# Tuning a minibinder against a zinc finger CW-type PWWP domain protein

The target is zinc finger CW-type PWWP domain protein 2 from ray-finned fishes (Actinopteri), possibly just part of the full protein. Its binding site combines strands, loops and short helical stretches. Our 74-residue minibinder meets it with three helices and a tail containing one strand.

Target sequence: MDLNASESEASYLMAKIWIQCDSQDCLKWRLVPHKDTIDLDRKKPWYCHMNQDPFYSHCSVPEEKFPNEADLREHGLKFVYSKLPVGSLVMIKASKWPRWPAILCPDPCSGNYLHFGLDGHIEEYHAEFLGNPHSRFWASVKHIDHFHIPTVEVGLHK

Starting binder: MNNIFDKNLNLLERLRERMDELFEEFFPESPEGIEELLEEFDDDIEEGFEKFLKVVAEELPQPTGEEPVLVPIP

Co-folded model of the target and the binder:
């Protein structure tokens, strides 16, 4: 068995995302490379004809089949559900700063907002701090708390 | 776009925009943003920050639902 072919297919599948056509007469789901979605205005509707893949760029074309869980497992992949969805408001401890509010958001380079450790648990989330400028970074889960309002008056001399 | 990920991203964009508005309302005299604010953080700014966070908590609901993510099996 060719493990490299399986790993290449897994990498290919991980680079894709589902987008639904907004035409009420269509509503088909299209599998689109994540990199093709980075430049899209997510506030505007999306239609099949906007698909960069010419084979799946018309509403008349049937949906491409995404592998089911058995097929995903055959390629060494699975779905994992995040406890903190993208867009979650959190508090993050930076080294010299007080805990500060941040929003979990995709890394524009990869399109992912999660990093998993070797044990399969979530290790980091991608976030941006509130304020201006919106500094963005990958934060360890150990430094992330749910959103809360500090209630203890503490000096900043620490 | 009409998937769970994009629905939460649309919520994220609205959250960001409202938070920027609130931040400017509570800290109009911070010309270089959050880094300058943190370097000069004192009791008066801390009190303003707590009030800011209270308004944020009241106005901006968290997204709901678990998001499926495709990952390698270890």
């Amino acid at each position: 068995m060719d493990l490299n072919a399986s790993e290449s297919e897994a990498s290919y599948l991980m680079a894709k995302i589902w987008i639904q056509c907004d035409s009420q007469d269509c509503l088909k789901w299209r599998l689109v490379p994540h990199k093709d979605t980075i430049d899209l205005d997510r506030k505007k509707p999306w239609y099949c004809h906007m698909n960069q893949d010419p084979f799946y760029s018309h509403c008349s074309v049937p949906e491409e089949k995404f592998p089911n869980e058995a097929d995903l497992r055959e390629h060494g992949l699975k779905f994992v559900y995040s406890k903190l969805p993208v867009g979650s408001l959190v508090m993050i401890k930076a080294s010299k700063w007080p805990r500060w509010p941040a929003i979990l958001c995709p890394d524009p380079c990869s399109g992912n907002y999660l990093h998993f450790g070797l044990d399969g648990h979530i290790e980091e989330y991608h976030a941006e701090f509130l304020g201006n400028p919106h500094s963005r970074f990958w934060a360890s889960v150990k430094h992330i708390d749910h959103f809360h309002i500090p209630t203890v008056e503490v000096g900043l001399h620490k | 776009m009409n998937n769970i990920f994009d629905k939460n991203l649309n919520l994220l964009e609205r959250l960001r925009e409202r938070m920027d508005e609130l931040f400017e309302e509570f800290f109009p005299e911070s010309p270089e943003g959050i880094e300058e604010l943190l370097e000069e953080f004192d009791d008066d700014i801390e009190e303003g920050f707590e009030k800011f966070l209270k308004v944020v908590a009241e106005e901006l609901p968290q997204p709901t639902g678990e998001e499926p993510v495709l990952v390698p099996i270890p």

All structures and binding effects here are computed, not measured in a laboratory. Each trial mutates the current lead, the best binder so far, and is judged against it.

## Trial 1: Asp6 to Tyr

Problem: If we mutate Asp6 to Tyr, should we expect the binder to improve?

Solution: Yes, improvement is expected. In the first helix, Asp6 only grazes the target's Ile19, and tyrosine finds no lasting partner, so the contacts don't explain the gain. Tyr6 joins the current lead.

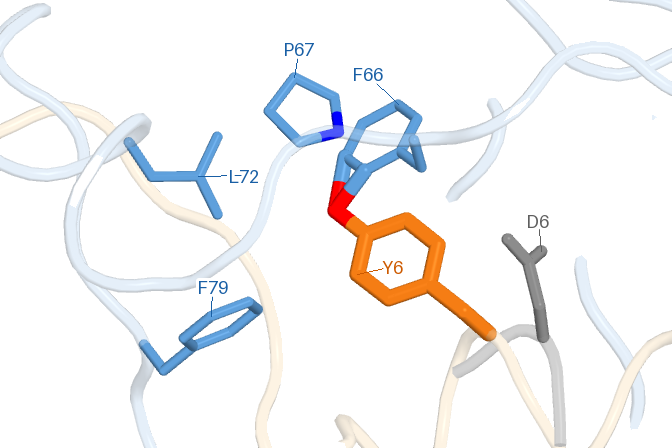
Asp6 to Tyr, with the old side chain (gray) overlaid on the new (orange), and target residues including Phe66 and Phe79 in blue. Here and below, any dashes link polar atoms that lie close in one sampled model; the text counts only contacts that most of the models share.

## Trial 2: Asn3 to Asp, Lys54 to Gly, Glu67 to Phe

Problem: Is their effect on affinity positive, negative, or null?

Solution: Negative, by prediction, with no reliable pose. Asn3 has no stable contact to lose, but Lys54 lies against the target's Ile149, and Glu67 hydrogen-bonds to the backbone of target Ser82 and Val86. Glycine may loosen the third helix, and phenylalanine's side chain cannot hydrogen-bond, though the blame can't be divided. The lead stands.

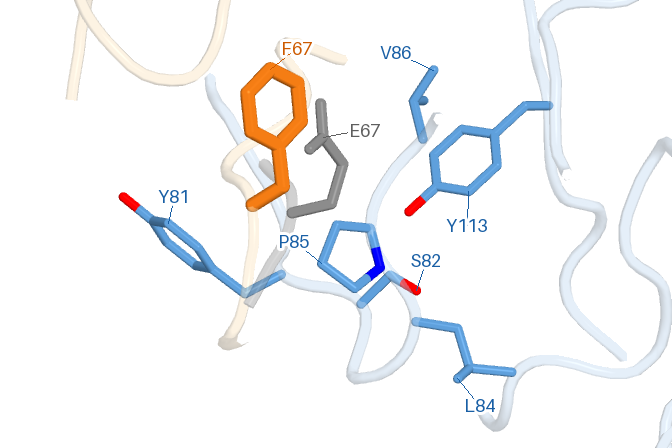
Glu67 to Phe, laid onto the earlier pose by target Ser82, Val86 and Tyr113.

## Trial 3: Asn10 to Arg, Phe49 to Leu

Problem: Which direction does affinity move with this pair?

Solution: Upward, in the model. Asn10 has no regular partner, whereas the long, positive Arg10 reaches from the first helix to form a salt bridge with the target's Asp22 and touch its Arg42. In the third helix, leucine keeps phenylalanine's contacts with target Trp100 and Pro101. The salt bridge may help, but it isn't tested alone. Both mutations carry forward.

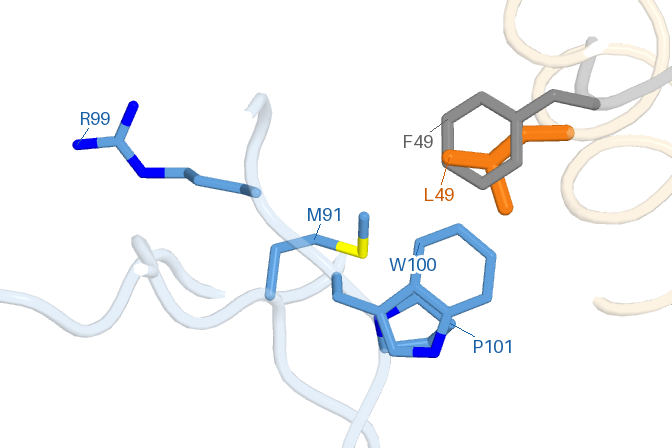
Phe49 to Leu by target Trp100 and Pro101, with the old binder laid onto the new pose.

## Trial 4: Leu38 to Phe, Glu67 to Asp

Problem: Should we expect these substitutions to improve the binder?

Solution: No, expect no meaningful change. In the second helix, Phe38 keeps the target's Trp97 but trades Trp100 for Pro98. In the strand, the shorter Asp67 preserves glutamate's contacts and adds a hydrogen bond to target Tyr113. Both retain their chemical character, which may explain the tie. Neither is adopted.

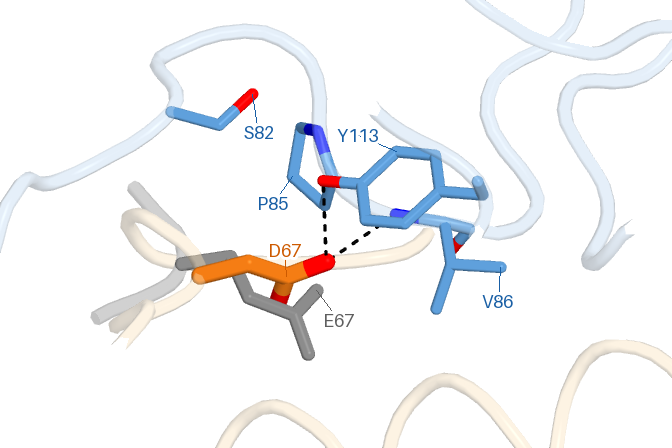
Glu67 to Asp beside target Ser82, Pro85, Val86 and Tyr113.

## Trial 5: Leu12 to Met, Leu37 to Ile, Pro68 to Val

Problem: Is the effect of this trio positive, negative, or null?

Solution: Positive, as computed. The longer, flexible Met12 keeps leucine's contacts with the target's Gly87, Ile103 and Cys105 and also reaches Pro106. Ile37 still rests on target Trp100, and Val68 on target Phe79 and Tyr81. Valine generally suits a strand better than proline, but no one mutation can claim the gain. All three are kept.

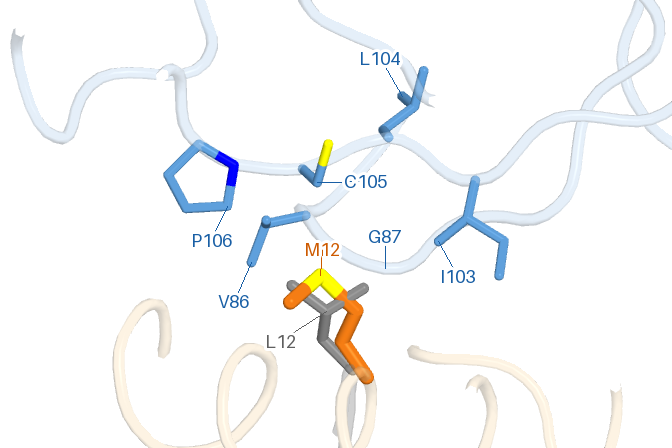
Leu12 to Met among target Gly87, Ile103, Cys105 and Pro106.

## Trial 6: Ala57 to Asp, Val68 to Ala

Problem: Which way does affinity go with these two?

Solution: Upward, the prediction says. In the third helix, Asp57 keeps the target's Phe147 but loses Ile149. Ala68 keeps target Tyr81, gives up Phe79 and gains a backbone hydrogen bond with Trp18. The pose shifts, and the binder's Asn3 and Ile4 now meet target Asp22 and Gln20, respectively. A smaller side chain may let the strand settle differently, though the mutations aren't separated. Both enter the lead.

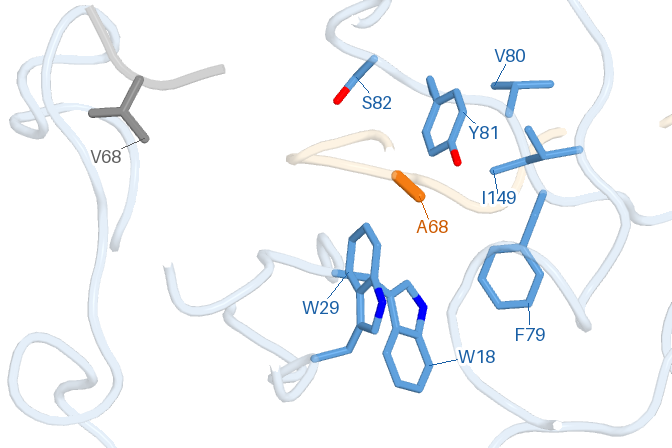
Val68 to Ala near target Trp18, Phe79 and Tyr81, with the old binder laid onto the new pose.

## Trial 7: Ile34 to Asp

Problem: If we introduce this mutation, should the binder improve?

Solution: No, expect a decline. Ile34, in the second helix, leans on the target's Trp100 and shares a backbone hydrogen bond with its Asn132. Aspartate loses both, touching only target Trp97 as the pose moves. A charged group probably suits this aromatic surface poorly. Ile34 stays.

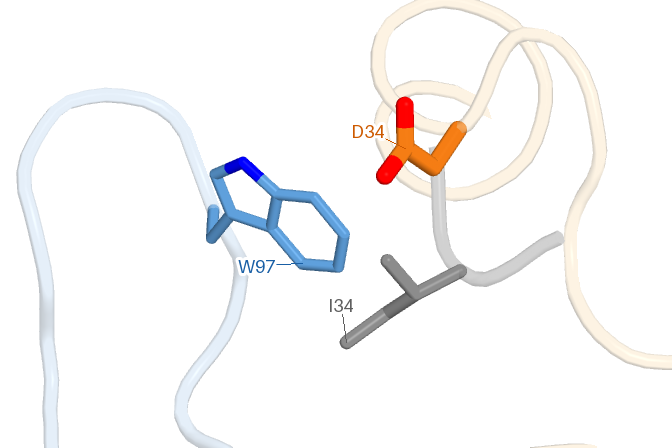
Ile34 to Asp by target Trp97, with the old binder laid onto the new pose.

## Trial 8: Asp20 to Val

Problem: Is the effect on affinity positive, negative, or null?

Solution: Strongly negative, in the model. Asp20 hydrogen-bonds from the first helix to the target's His134, and with valine no dependable pose emerges. Valine's side chain cannot make that bond and is a mediocre helix former, so both may matter. We keep Asp20.

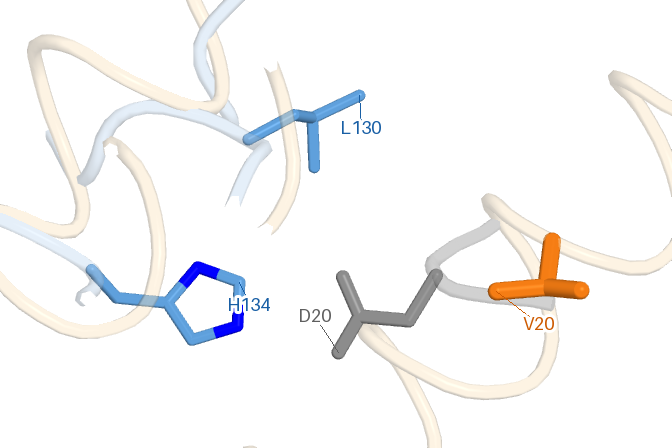
Asp20 to Val, laid onto the earlier pose near target Leu130 and His134.

## Trial 9: Pro31 to Phe, Ile37 to Leu

Problem: Where does affinity move with this combination?

Solution: Sharply downward, by prediction. Pro31 sits in a loop without a steady partner, and phenylalanine merely brushes the target's Asn132. Residue 37 contacts target Trp100 either way, while the binder's Asn3 and Ile4 lose target Asp22 and Gln20. Since earlier leads carried Leu37, suspicion falls on losing a loop-stiffening proline, though that is an inference. Both are dropped.

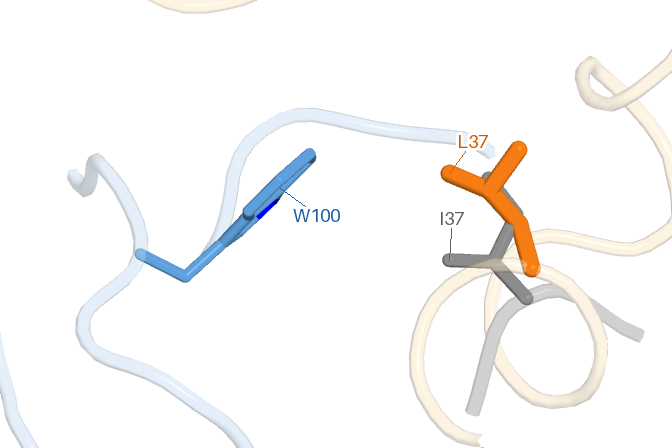
Ile37 to Leu against target Trp100.

## Trial 10: Phe5 to Leu, Gly65 to Glu, Val69 to Ile

Problem: Should we expect a better binder from these three?

Solution: No, a decline is expected. The pose shifts, and residue 5 leaves the target's Val86 and Tyr113 for Trp18. Glu65 loses glycine's backbone hydrogen bond to target Tyr81. Ile69 still pairs with target Val80 but exchanges Ile17 and Ser82 for Phe116. Any of these could be costly, and the lead is unchanged.

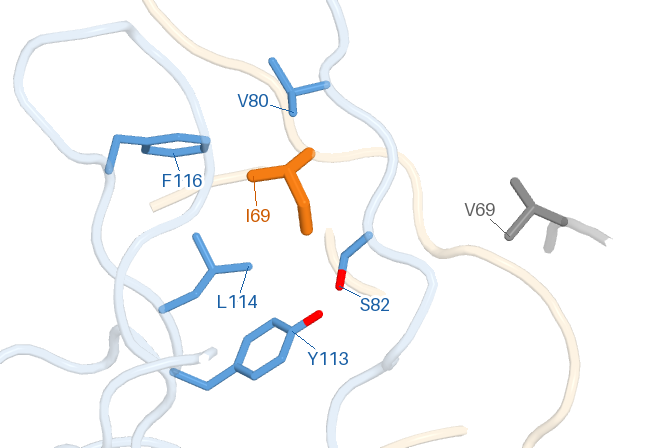
Val69 to Ile near target Val80 and Phe116, with the old binder laid onto the new pose.

## Trial 11: Arg16 to Tyr, Pro63 to Glu

Problem: Is their effect positive, negative, or null?

Solution: Very negative, as modelled, and the binder can't be placed with confidence. Arg16, in the first helix, forms a salt bridge with the target's Glu128 that neutral tyrosine cannot reproduce. Pro63 nestles against target Pro85 and Gly87, where a flexible, charged glutamate may fit badly. Neither mutation survives.

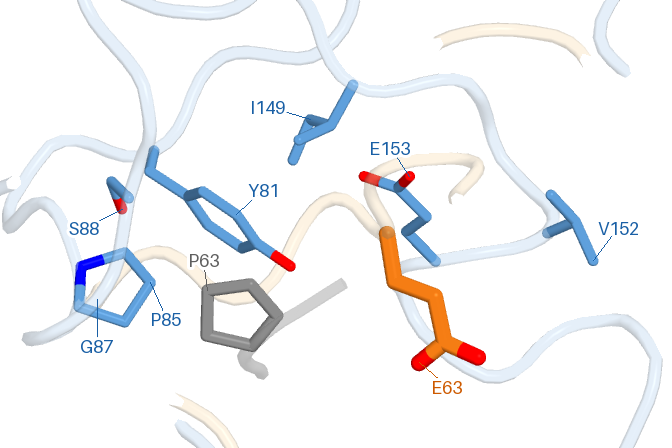
Pro63 to Glu, laid onto the earlier pose by target Pro85 and Gly87.

## Trial 12: Arg16 to Asn, Phe23 to Thr

Problem: Which direction does affinity take with this pair?

Solution: Steeply downward, by computation, with no credible pose. Asparagine lacks arginine's reach and charge for the target's Glu128, and threonine is probably too small to cover target Trp100, Leu130 and Gly131 as Phe23 does. Both Arg16 replacements point toward the salt bridge, but each comes with another mutation. The lead holds.

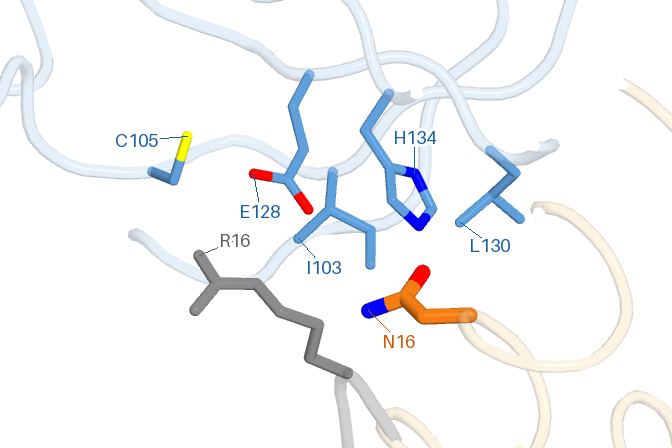
Arg16 to Asn, laid onto the earlier pose near target Glu128 and Leu130.

## Trial 13: Asn8 to Arg, Leu53 to Phe

Problem: If we make both mutations, should the binder improve?

Solution: No, expect a large decline and an uncertain pose. Asn8 only skims the target's Pro85 and Val86, which offer arginine no opposite charge. Leu53 fits against target Leu89 and Met91, where a rigid ring might crowd the third helix. Either could be responsible, and both are discarded.

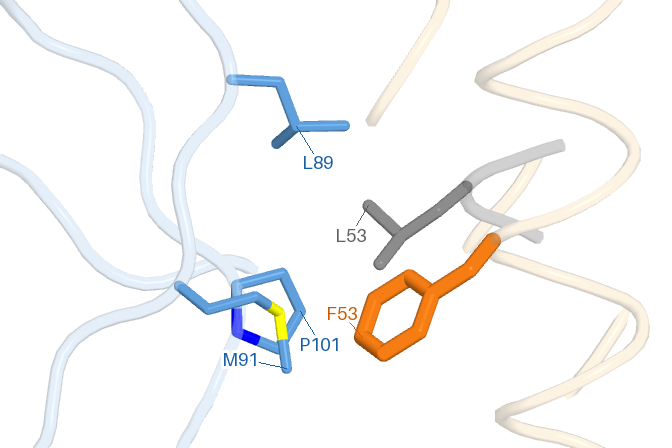
Leu53 to Phe, laid onto the earlier pose by target Leu89, Met91 and Pro101.

## Trial 14: Phe5 to Leu, Val69 to Ala

Problem: Is the effect here positive, negative, or null?

Solution: Markedly negative, in the prediction. Leu5 loses the target's Tyr113 and hardly reaches Val86. Ala69 retains target Ile17 and the backbone bond to Val80 but loses Ser82. Shrinking both side chains probably leaves the interface underpacked, although neither is tested alone. Phe5 and Val69 remain.

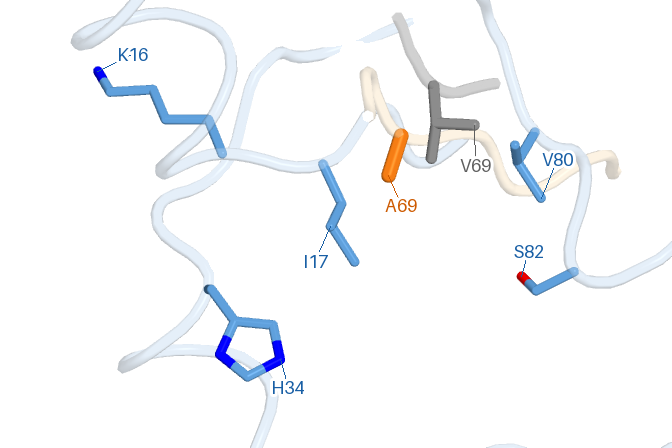
Val69 to Ala beside target Ile17, Val80 and Ser82.

## Trial 15: Ile73 to Met

Problem: Which direction does affinity move with this swap?

Solution: Nowhere; it is predicted to stay about level. Near the tail's tip, both residues touch the target's Gly76, Leu77 and Lys78 and share a backbone hydrogen bond with Gly76. Either hydrophobic shape seems adequate, and Ile73 is retained.

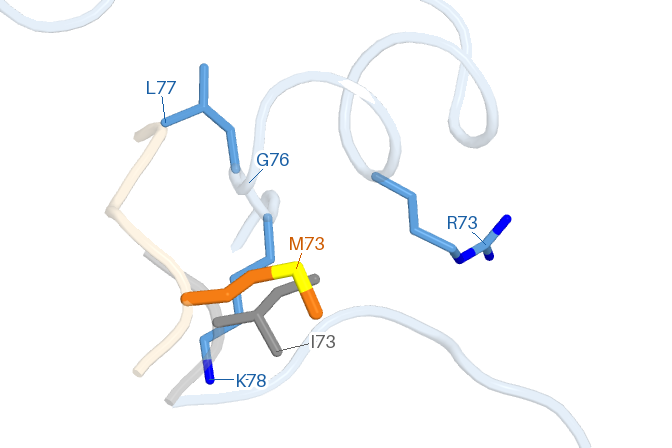
Ile73 to Met alongside target Gly76, Leu77 and Lys78.

## Trial 16: Gln62 to Arg

Problem: Should we expect this mutation to improve the binder?

Solution: No, expect a large decline. In the loop before the strand, Gln62 scarcely reaches the target's Glu153. Arginine forms no salt bridge there, instead grazing hydrophobic target Leu89 and Phe147, and the binder's Asn3 and Ile4 lose target Asp22 and Gln20. Such faint local contacts don't fully explain the drop. Gln62 stays.

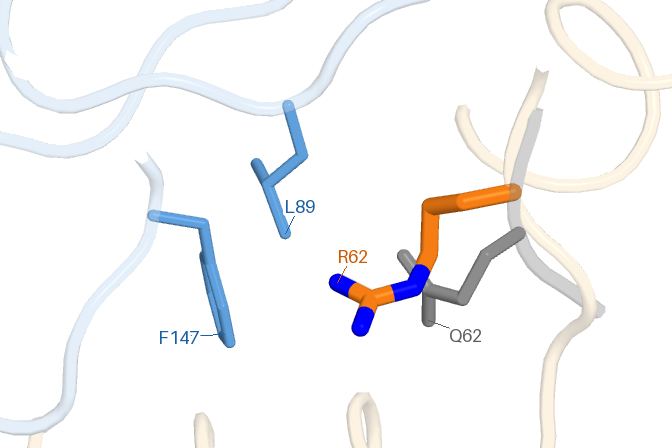
Gln62 to Arg near target Leu89 and Phe147, with the old binder laid onto the new pose.

## The best design overall

The lead from trial 6 finishes on top, predicted to bind far better than the start, with a confidently modelled interface. It carries Tyr6, Arg10, Met12, Ile37, Leu49, Asp57 and Ala68, although Arg10's salt bridge is absent from the final pose.

Final binder: MNNIFYKNLRLMERLRERMDELFEEFFPESPEGIEEILEEFDDDIEEGLEKFLKVVDEELPQPTGEEAVLVPIP

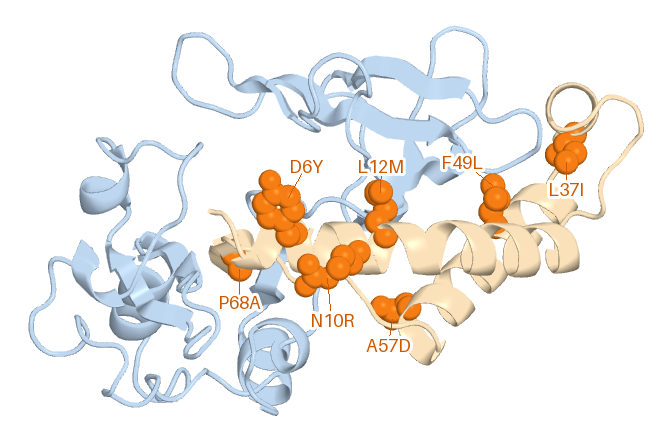
The final complex, with the target pale blue, the binder pale orange and side chains that differ from the start as orange spheres.

## What this target wants

The predictions favor hydrophobic cover for the target's Trp100, supplied by the binder's Phe23, Ile34, Ile37, Leu38 and Leu49. Along the first helix, they favor Phe5 against target Val86 and Tyr113, Met12 by target Pro106, a positive residue 16 for target Glu128, and a hydrogen-bonding Asp20 for target His134.

The modelled tail pairs backbones with the target's Trp18, Gly76, Lys78, Val80 and Ser82. The preferred versions have an acid at binder position 67, a small residue at 68, valine at 69, and isoleucine or methionine at 73.

The clearest things to avoid, each predicted to hurt alone, are valine at 20, aspartate at 34 and arginine at 62. Combined mutations also caution against replacing Arg16, Pro31 or Pro63, shrinking Phe5 or Phe23, or enlarging Leu53.